The surface covered by the binder in this case spanned a helical stretch, neighbouring strands and several loops of a DUF7455 domain-containing protein from Dactylosporangium. The binder was a nanobody, numbered sequentially along its chain and not by an antibody scheme. Every structure and outcome here was computed, and none came from an assay.

Target: MTPMLISRPAVESVPELVGERCDSCGAAAKAVVTFGDAGDLAFCGHHAKKFGDRISATADKVIVEQGFDWR

Starting nanobody: EVQLVESGGGLVQPGGSLRLSCAASGFTISDDAVSWVRQAPGKGLEWVSYIFGNGGKTNYADSVKGRFTISRDNSKNTLYLQMNSLRAEDTASYYCARLGLGYYNADVWGQGTLVTVSS

A model of the two together, with the target as the first chain:
Amino acid sequence: MTPMLISRPAVESVPELVGERCDSCGAAAKAVVTFGDAGDLAFCGHHAKKFGDRISATADKVIVEQGFDWR
Amino acid sequence: EVQLVESGGGLVQPGGSLRLSCAASGFTISDDAVSWVRQAPGKGLEWVSYIFGNGGKTNYADSVKGRFTISRDNSKNTLYLQMNSLRAEDTASYYCARLGLGYYNADVWGQGTLVTVSS
Repeated sequence: MTPMLISRPAVESVPELVGERCDSCGAAAKAVVTFGDAGDLAFCGHHAKKFGDRISATADKVIVEQGFDWR
Repeated sequence: EVQLVESGGGLVQPGGSLRLSCAASGFTISDDAVSWVRQAPGKGLEWVSYIFGNGGKTNYADSVKGRFTISRDNSKNTLYLQMNSLRAEDTASYYCARLGLGYYNADVWGQGTLVTVSS
């Protein structure tokens, strides 16, 4: 067993997320987050900040709009 | 304090049905991602299903698709897993988890409920 796996999402900025809607509320998404084999969830600005700590702890990858602070 | 408590496990014959419950407290399940994860004896964790957000987006592992249905009752703040057409390979401890979308990365776990499928 690996003694410690430091799980940090790979973070990638894009100019804008086109056509993505928040999976919690349906507003325009600011981030799309990959959770391993379970697939992706998209988050608006509000929900991305609400889940920011959990995303940082659990996500493999975050694609975020340039200039948006999701944490 | 955030808690998840599973119930409804038991012994069932192959082909049978069983409904698991997961009572949530300390958060509102309709505003969050909640999932079922299982562990067969001597095996690793296997993600089963999730339901997320007010829109209720769901997804299922291929091994259970078409047989299991995740649902929730927001008035009771409770998550359910309806398991139909059960098979011996479904024998496992079933856990509910908050944000358990990456198999080992949930921030809250229940204690588990055992399902045994045996003829």

The starting design, which had no reliable pose on the target, was the first incumbent, or best design so far.

The opening round combined L99M and N105Y in CDR3, and predicted engagement of the target was essentially unchanged. M99 lay against target F35 and R54, and Y105 against target M4, I6 and A57. These contacts brought no clear advantage, and neither edit was kept.

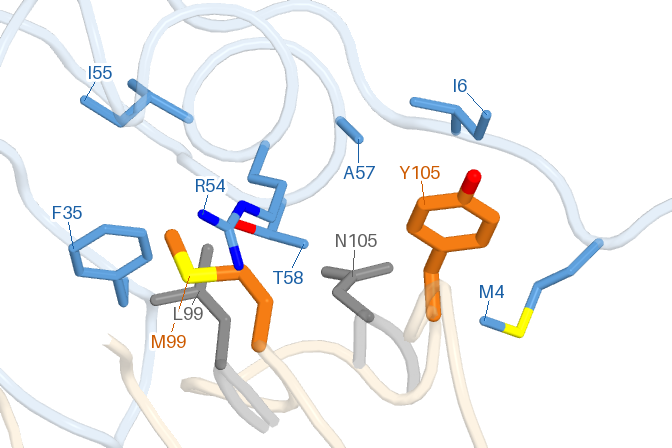
L99M and N105Y near target M4, I6, F35, R54 and A57, with old side chains gray, new ones orange and target residues blue. Here and below, any dashes link polar atoms that lie close in one sampled model; the text follows the consensus of the predictions, so the two can differ.

For D31S in CDR1, the one-word forecast was neutral. Neither aspartate nor serine gave a dependable pose, so no contacts could be compared, and D31 stayed.

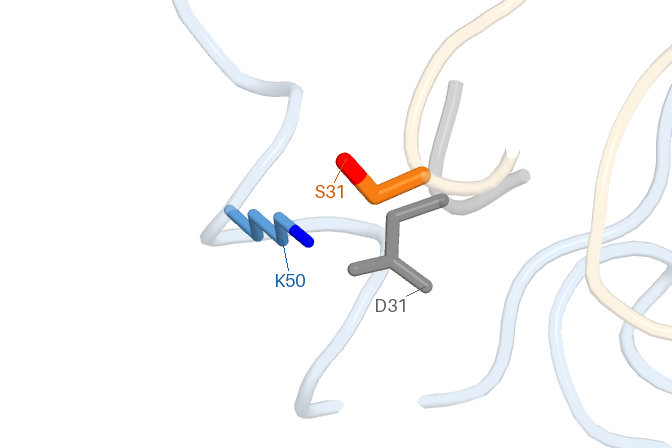
D31S beside target K50.

With L99F in CDR3, the modelled bond with the target was far stronger than the incumbent's. Where leucine had given no settled pose, phenylalanine packed against target F35, F51 and R54. A rigid ring can meet both aromatic neighbours and the hydrocarbon stem of an arginine, which probably anchored the loop better than leucine or methionine could. This variant became the incumbent.

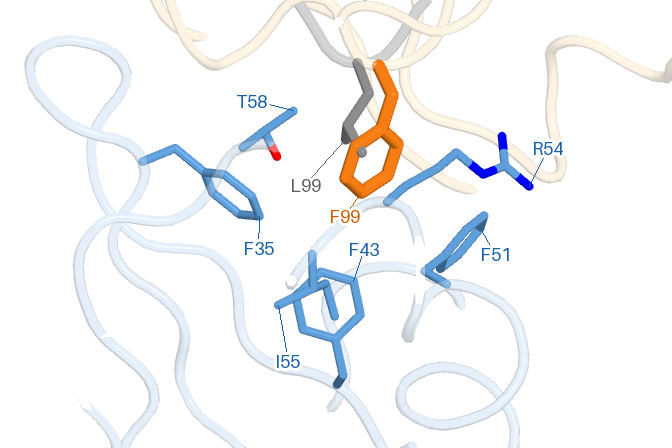
L99F among target F35, F51 and R54.

The model suggested that A33L in CDR1, together with N105E in CDR3, enhanced recognition. L33 grazed target L41, where alanine had made no lasting contact. N105 had rested on target A57 and hydrogen-bonded to its backbone, whereas E105 only brushed target T58. Binder K57 also lost a hydrogen bond to the backbone of target D40. The contacts did not explain the gain, but both edits were carried forward.

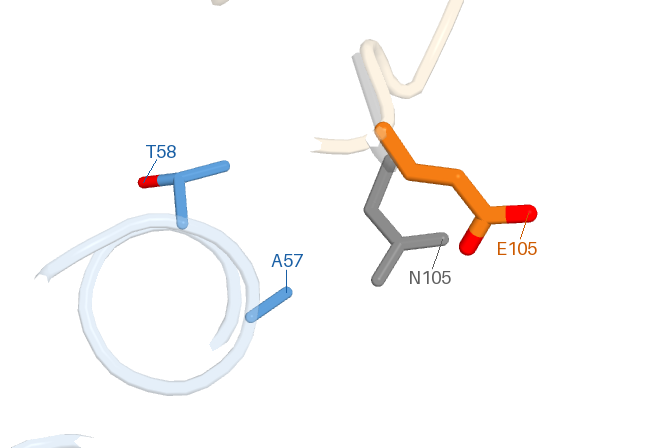
N105E near target A57 and T58.

Next came R98K and F99S in CDR3, a variant predicted to bind far more weakly than the incumbent. R98 had leaned on target R54 despite their like charges, while K98 held no contact. S99 still touched R54 and gained a backbone hydrogen bond to it, but lost target F35, F51 and T58. Removing the ring was the likelier cause, though the pairing prevented proof. Both edits were discarded.

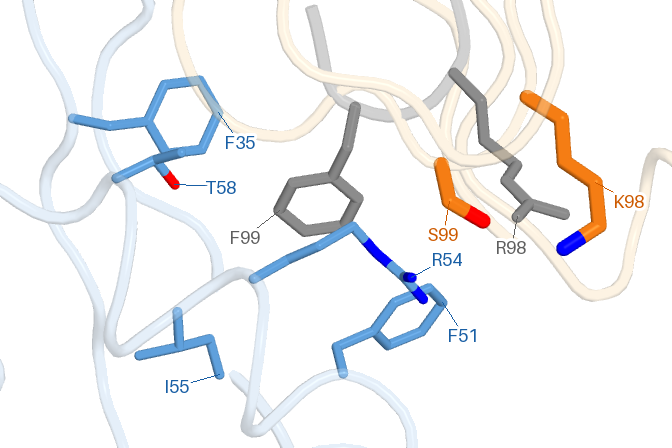
F99S and R98K near target F35, F51, R54 and T58.

With F52N in CDR2 and Y104R in CDR3, predicted engagement waned sharply. F52 had fitted among target D23, S24, L41, F43 and F51, and Y104 against target T58. The variant had no credible pose and was dropped. A small amide would be a poor filler for the partly hydrophobic site around F52, although Y104R may have contributed.

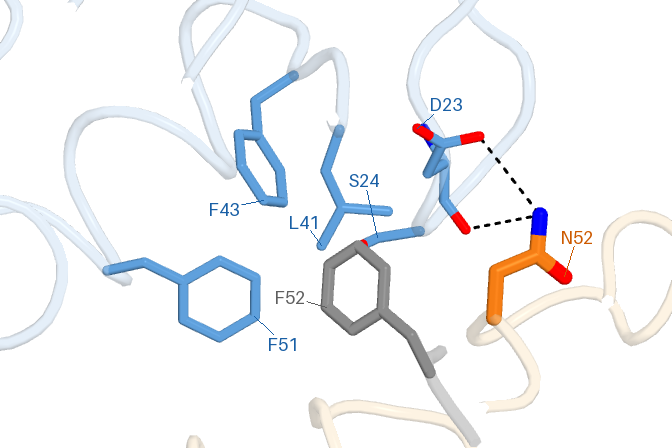
F52N among target D23, S24, L41, F43 and F51.

The computed verdict on D32Y in CDR1 was much worse. D32 had formed a salt bridge with target R54, and with tyrosine no reliable pose remained. This single edit suggested that the position needed its negative charge, its small size or both. D32 stayed.

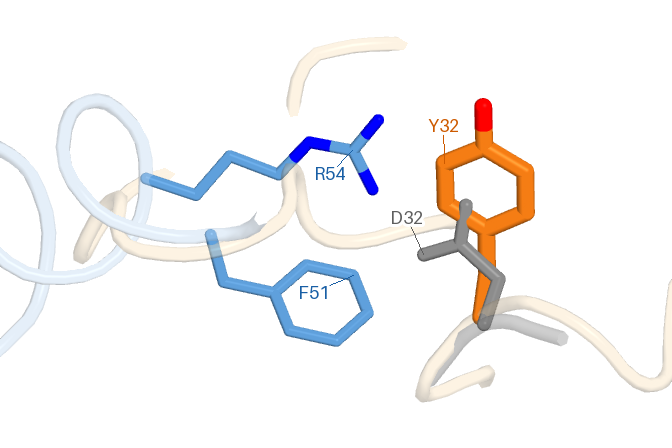
D32Y near target F51 and R54, with the variant laid onto the earlier design's pose.

In the variant carrying F52I in CDR2 and R98D in CDR3, the predicted bond was weaker. D98 turned the like-charge encounter with target R54 into a salt bridge. I52 still reached target D23, S24 and F43 but lost L41 and F51, and binder G55 lost its backbone hydrogen bond with S24. The new charge pair apparently could not offset the poorer packing, and the incumbent stood.

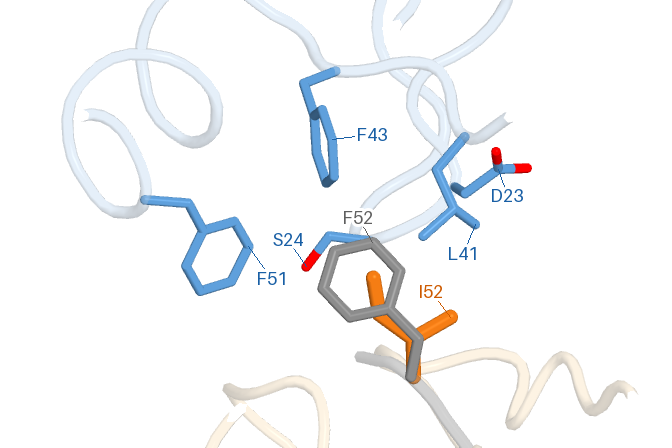
F52I beside target D23, S24, L41, F43 and F51.

According to the model, D31G in CDR1 with G55R in CDR2 scarcely affected recognition. G31 preserved the hydrogen bond from the binder's backbone to target K50, which needed no side chain. R55 kept glycine's backbone bond with target S24, spread over target D23 to G26 and hydrogen-bonded to the backbone of target C22. The added contacts yielded no net benefit, and neither edit was kept.

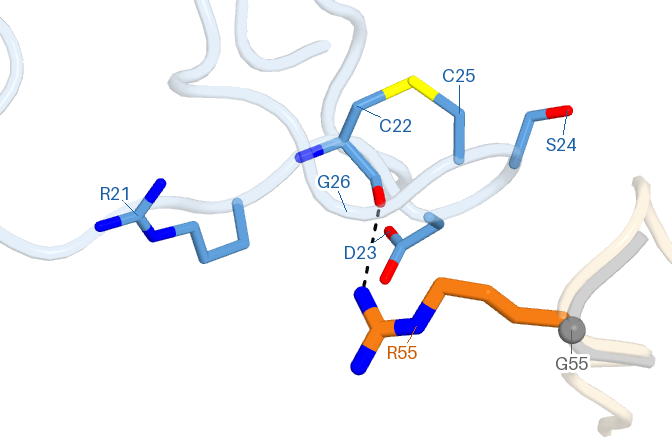
G55R along the target loop from R21 to G26.

The following round evaluated F99Q and D107W in CDR3, and binding was expected to be far weaker. F99's aromatic packing and D107's salt bridge with target R54 were removed together, and no trustworthy pose survived. Either loss might have sufficed, and the pair was rejected.

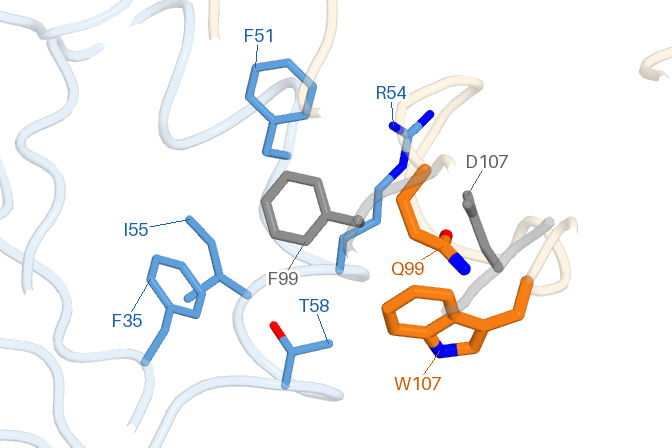
F99Q and D107W near target F35, F51 and R54, with the variant laid onto the earlier design's pose.

With D32L in CDR1 and E105P in CDR3, modelled engagement fell steeply. L32 touched target F51 but gave up the salt bridge with R54, and P105 lost the faint contact with target T58. Binder backbone bonds to target K50 and S24 also disappeared. As with D32Y, hydrophobic bulk seemed no substitute for the charge, though proline may also have distorted CDR3. Neither edit was retained.

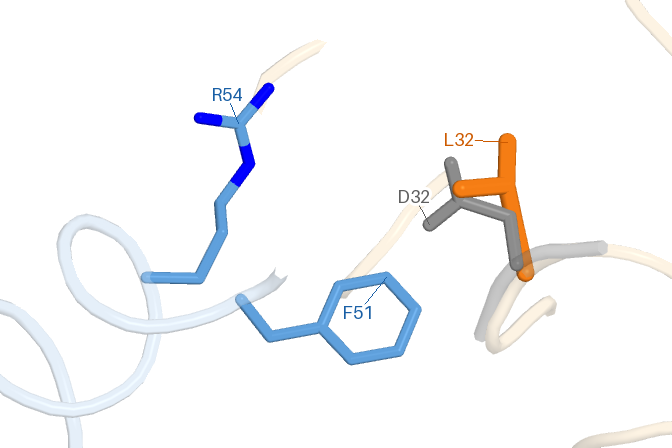
D32L near target F51 and R54.

For Y50K in CDR2, the prediction was much worse. Tyrosine had packed on target A38 and L41. Lysine still touched L41 and hydrogen-bonded to the backbone of A38, but binder N59 lost its own bond to that backbone. A flexible, charged chain probably covered this nonpolar patch less well than the ring, so Y50 remained.

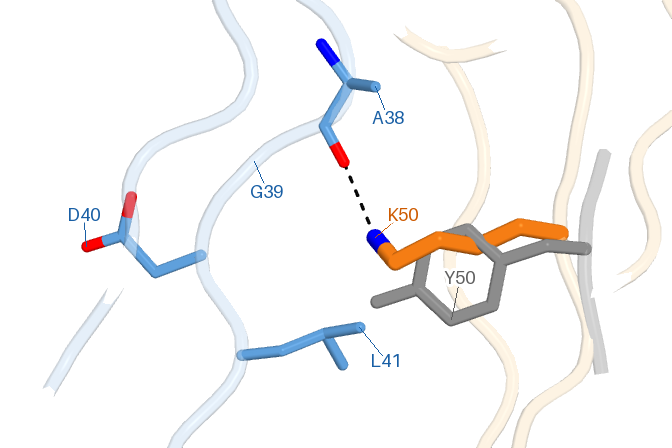
Y50K beside target A38, G39, D40 and L41.

With G55I in CDR2 and G102S in CDR3, the computed bond was stronger than the incumbent's. I55 retained the backbone bond with target S24 and added packing on target D23, S24 and C25. S102 hydrogen-bonded to the backbone of target F35, where glycine had made no steady contact, and binder Y103 gained packing on target T58. Since arginine at 55 had also covered that loop without net gain, coverage alone seemed insufficient, and credit could not be divided. This variant became the incumbent.

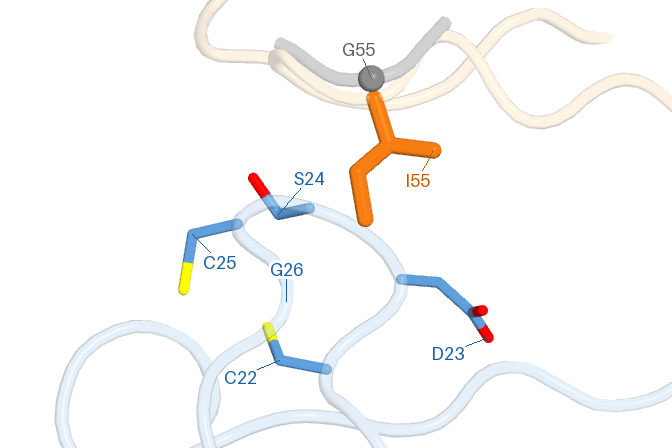
G55I along the target loop from C22 to G26.

The model indicated that F52V in CDR2 with S102R in CDR3 hindered recognition. Of phenylalanine's partners, V52 kept only target L41. R102 exchanged the hydrogen bond to target F35 for packing there and a salt bridge with target D60, and binder D31 gained a salt bridge with target K50. Again, new charge pairs apparently failed to repay a smaller side chain at 52, and the edits were dropped.

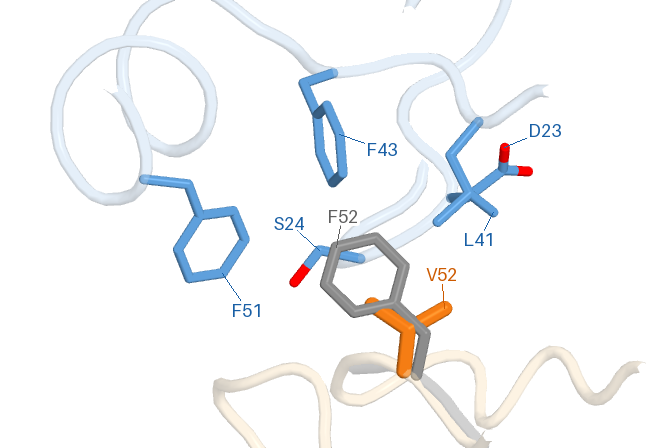
F52V among target D23, S24, L41, F43 and F51.

Another round joined G53H in CDR2 to Y103E in CDR3, and the variant was predicted to bind far more weakly. Glycine had only skimmed target S24, while H53 hydrogen-bonded to target S24 and K50 and packed on F51. However, binder N54 and I55 lost their backbone bonds with S24, perhaps through crowding. Y103 had packed on target R8, T58 and D60 and hydrogen-bonded to D60. E103, possibly repelled by that aspartate, held none of these contacts. The incumbent stood.

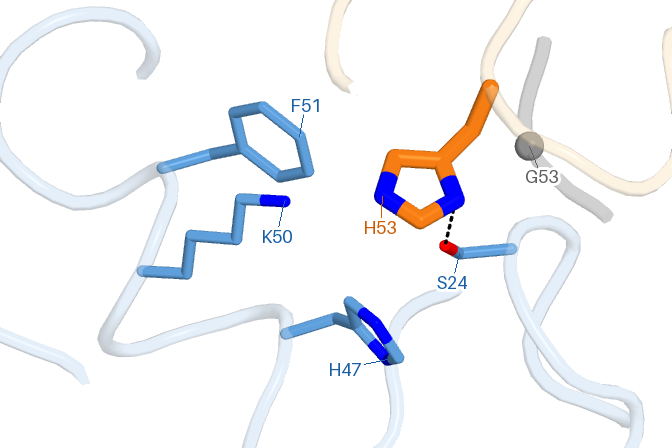
G53H near target S24, H47, K50 and F51.

After D107G in CDR3, predicted engagement waned. Glycine lost the packing and salt bridge with target R54. Binder S102 and Y103 also lost their hydrogen bonds to the target, suggesting that the aspartate helped position the whole loop. D107 was kept.

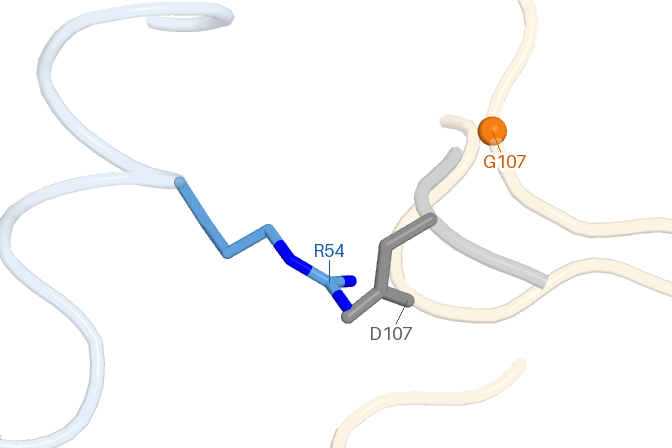
D107G beside target R54.

For Y50W with K57F, both in CDR2, the computed verdict was much worse. Like lysine before it, W50 touched target L41 and hydrogen-bonded to the backbone of A38 but lost tyrosine's packing on A38. F57 still touched target D23 but gave up lysine's salt bridge with it and the contact with L41. CDR3 contacts loosened too. Either the larger ring or the missing charge could have been responsible, and both edits were rejected.

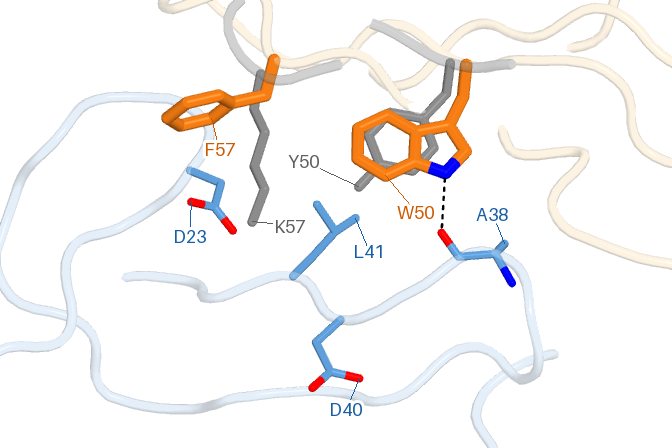
Y50W and K57F near target D23, A38, D40 and L41.

With L33I in CDR1 and Y103I in CDR3, the modelled bond was far weaker. I33 settled against target L41, which leucine had only grazed. I103 lost all of tyrosine's contacts with target R8, T58 and D60, and binder S102 lost its hydrogen bond to target F35. As with glutamate, the missing reach and hydroxyl of tyrosine were the likely cost, and neither edit was kept.

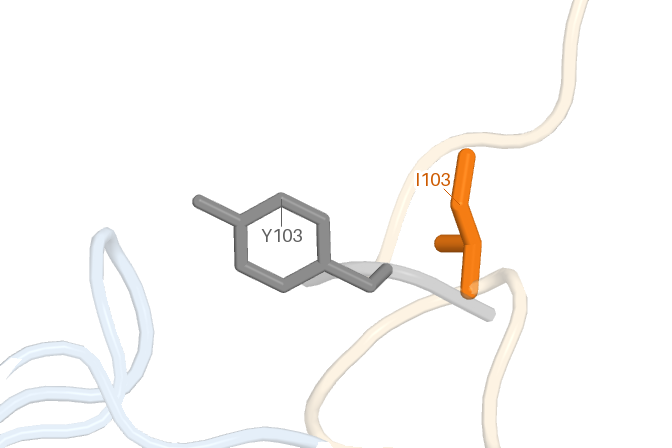
Y103I, with the old binder laid onto the new pose and no target residue close enough to be drawn.

The best design overall was therefore the incumbent from the thirteenth round, carrying A33L, G55I, L99F, G102S and N105E. It had a confidently modelled interface and was predicted to bind far better than the start.

Final nanobody: EVQLVESGGGLVQPGGSLRLSCAASGFTISDDLVSWVRQAPGKGLEWVSYIFGNIGKTNYADSVKGRFTISRDNSKNTLYLQMNSLRAEDTASYYCARFGLSYYEADVWGQGTLVTVSS

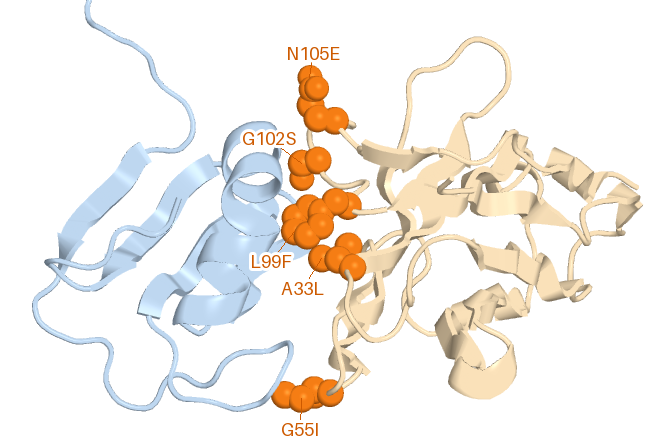
The whole final complex, with the target pale blue, the binder pale orange and side chains that differ from the start shown as orange spheres.

Taken together, the predictions favored aromatic packing flanked by well-placed charges. The clearest preference was for phenylalanine at binder position 99, against target F35, F51 and R54, with aspartates at 32 and 107 pairing with that arginine. Tyrosine at 50 suited target A38 and L41. Paired edits also pointed to phenylalanine at 52 for target L41, F43 and F51, tyrosine at 103 for target R8, T58 and D60, and, less certainly, lysine at 57 for target D23. Isoleucine at 55 and serine at 102 were favored as a pair, with the CDR2 backbone free to bond with target S24. The changes to avoid were replacing the key rings or removing the acids around target R54, since new hydrogen bonds or salt bridges elsewhere did not rescue the predicted binding of any such variant.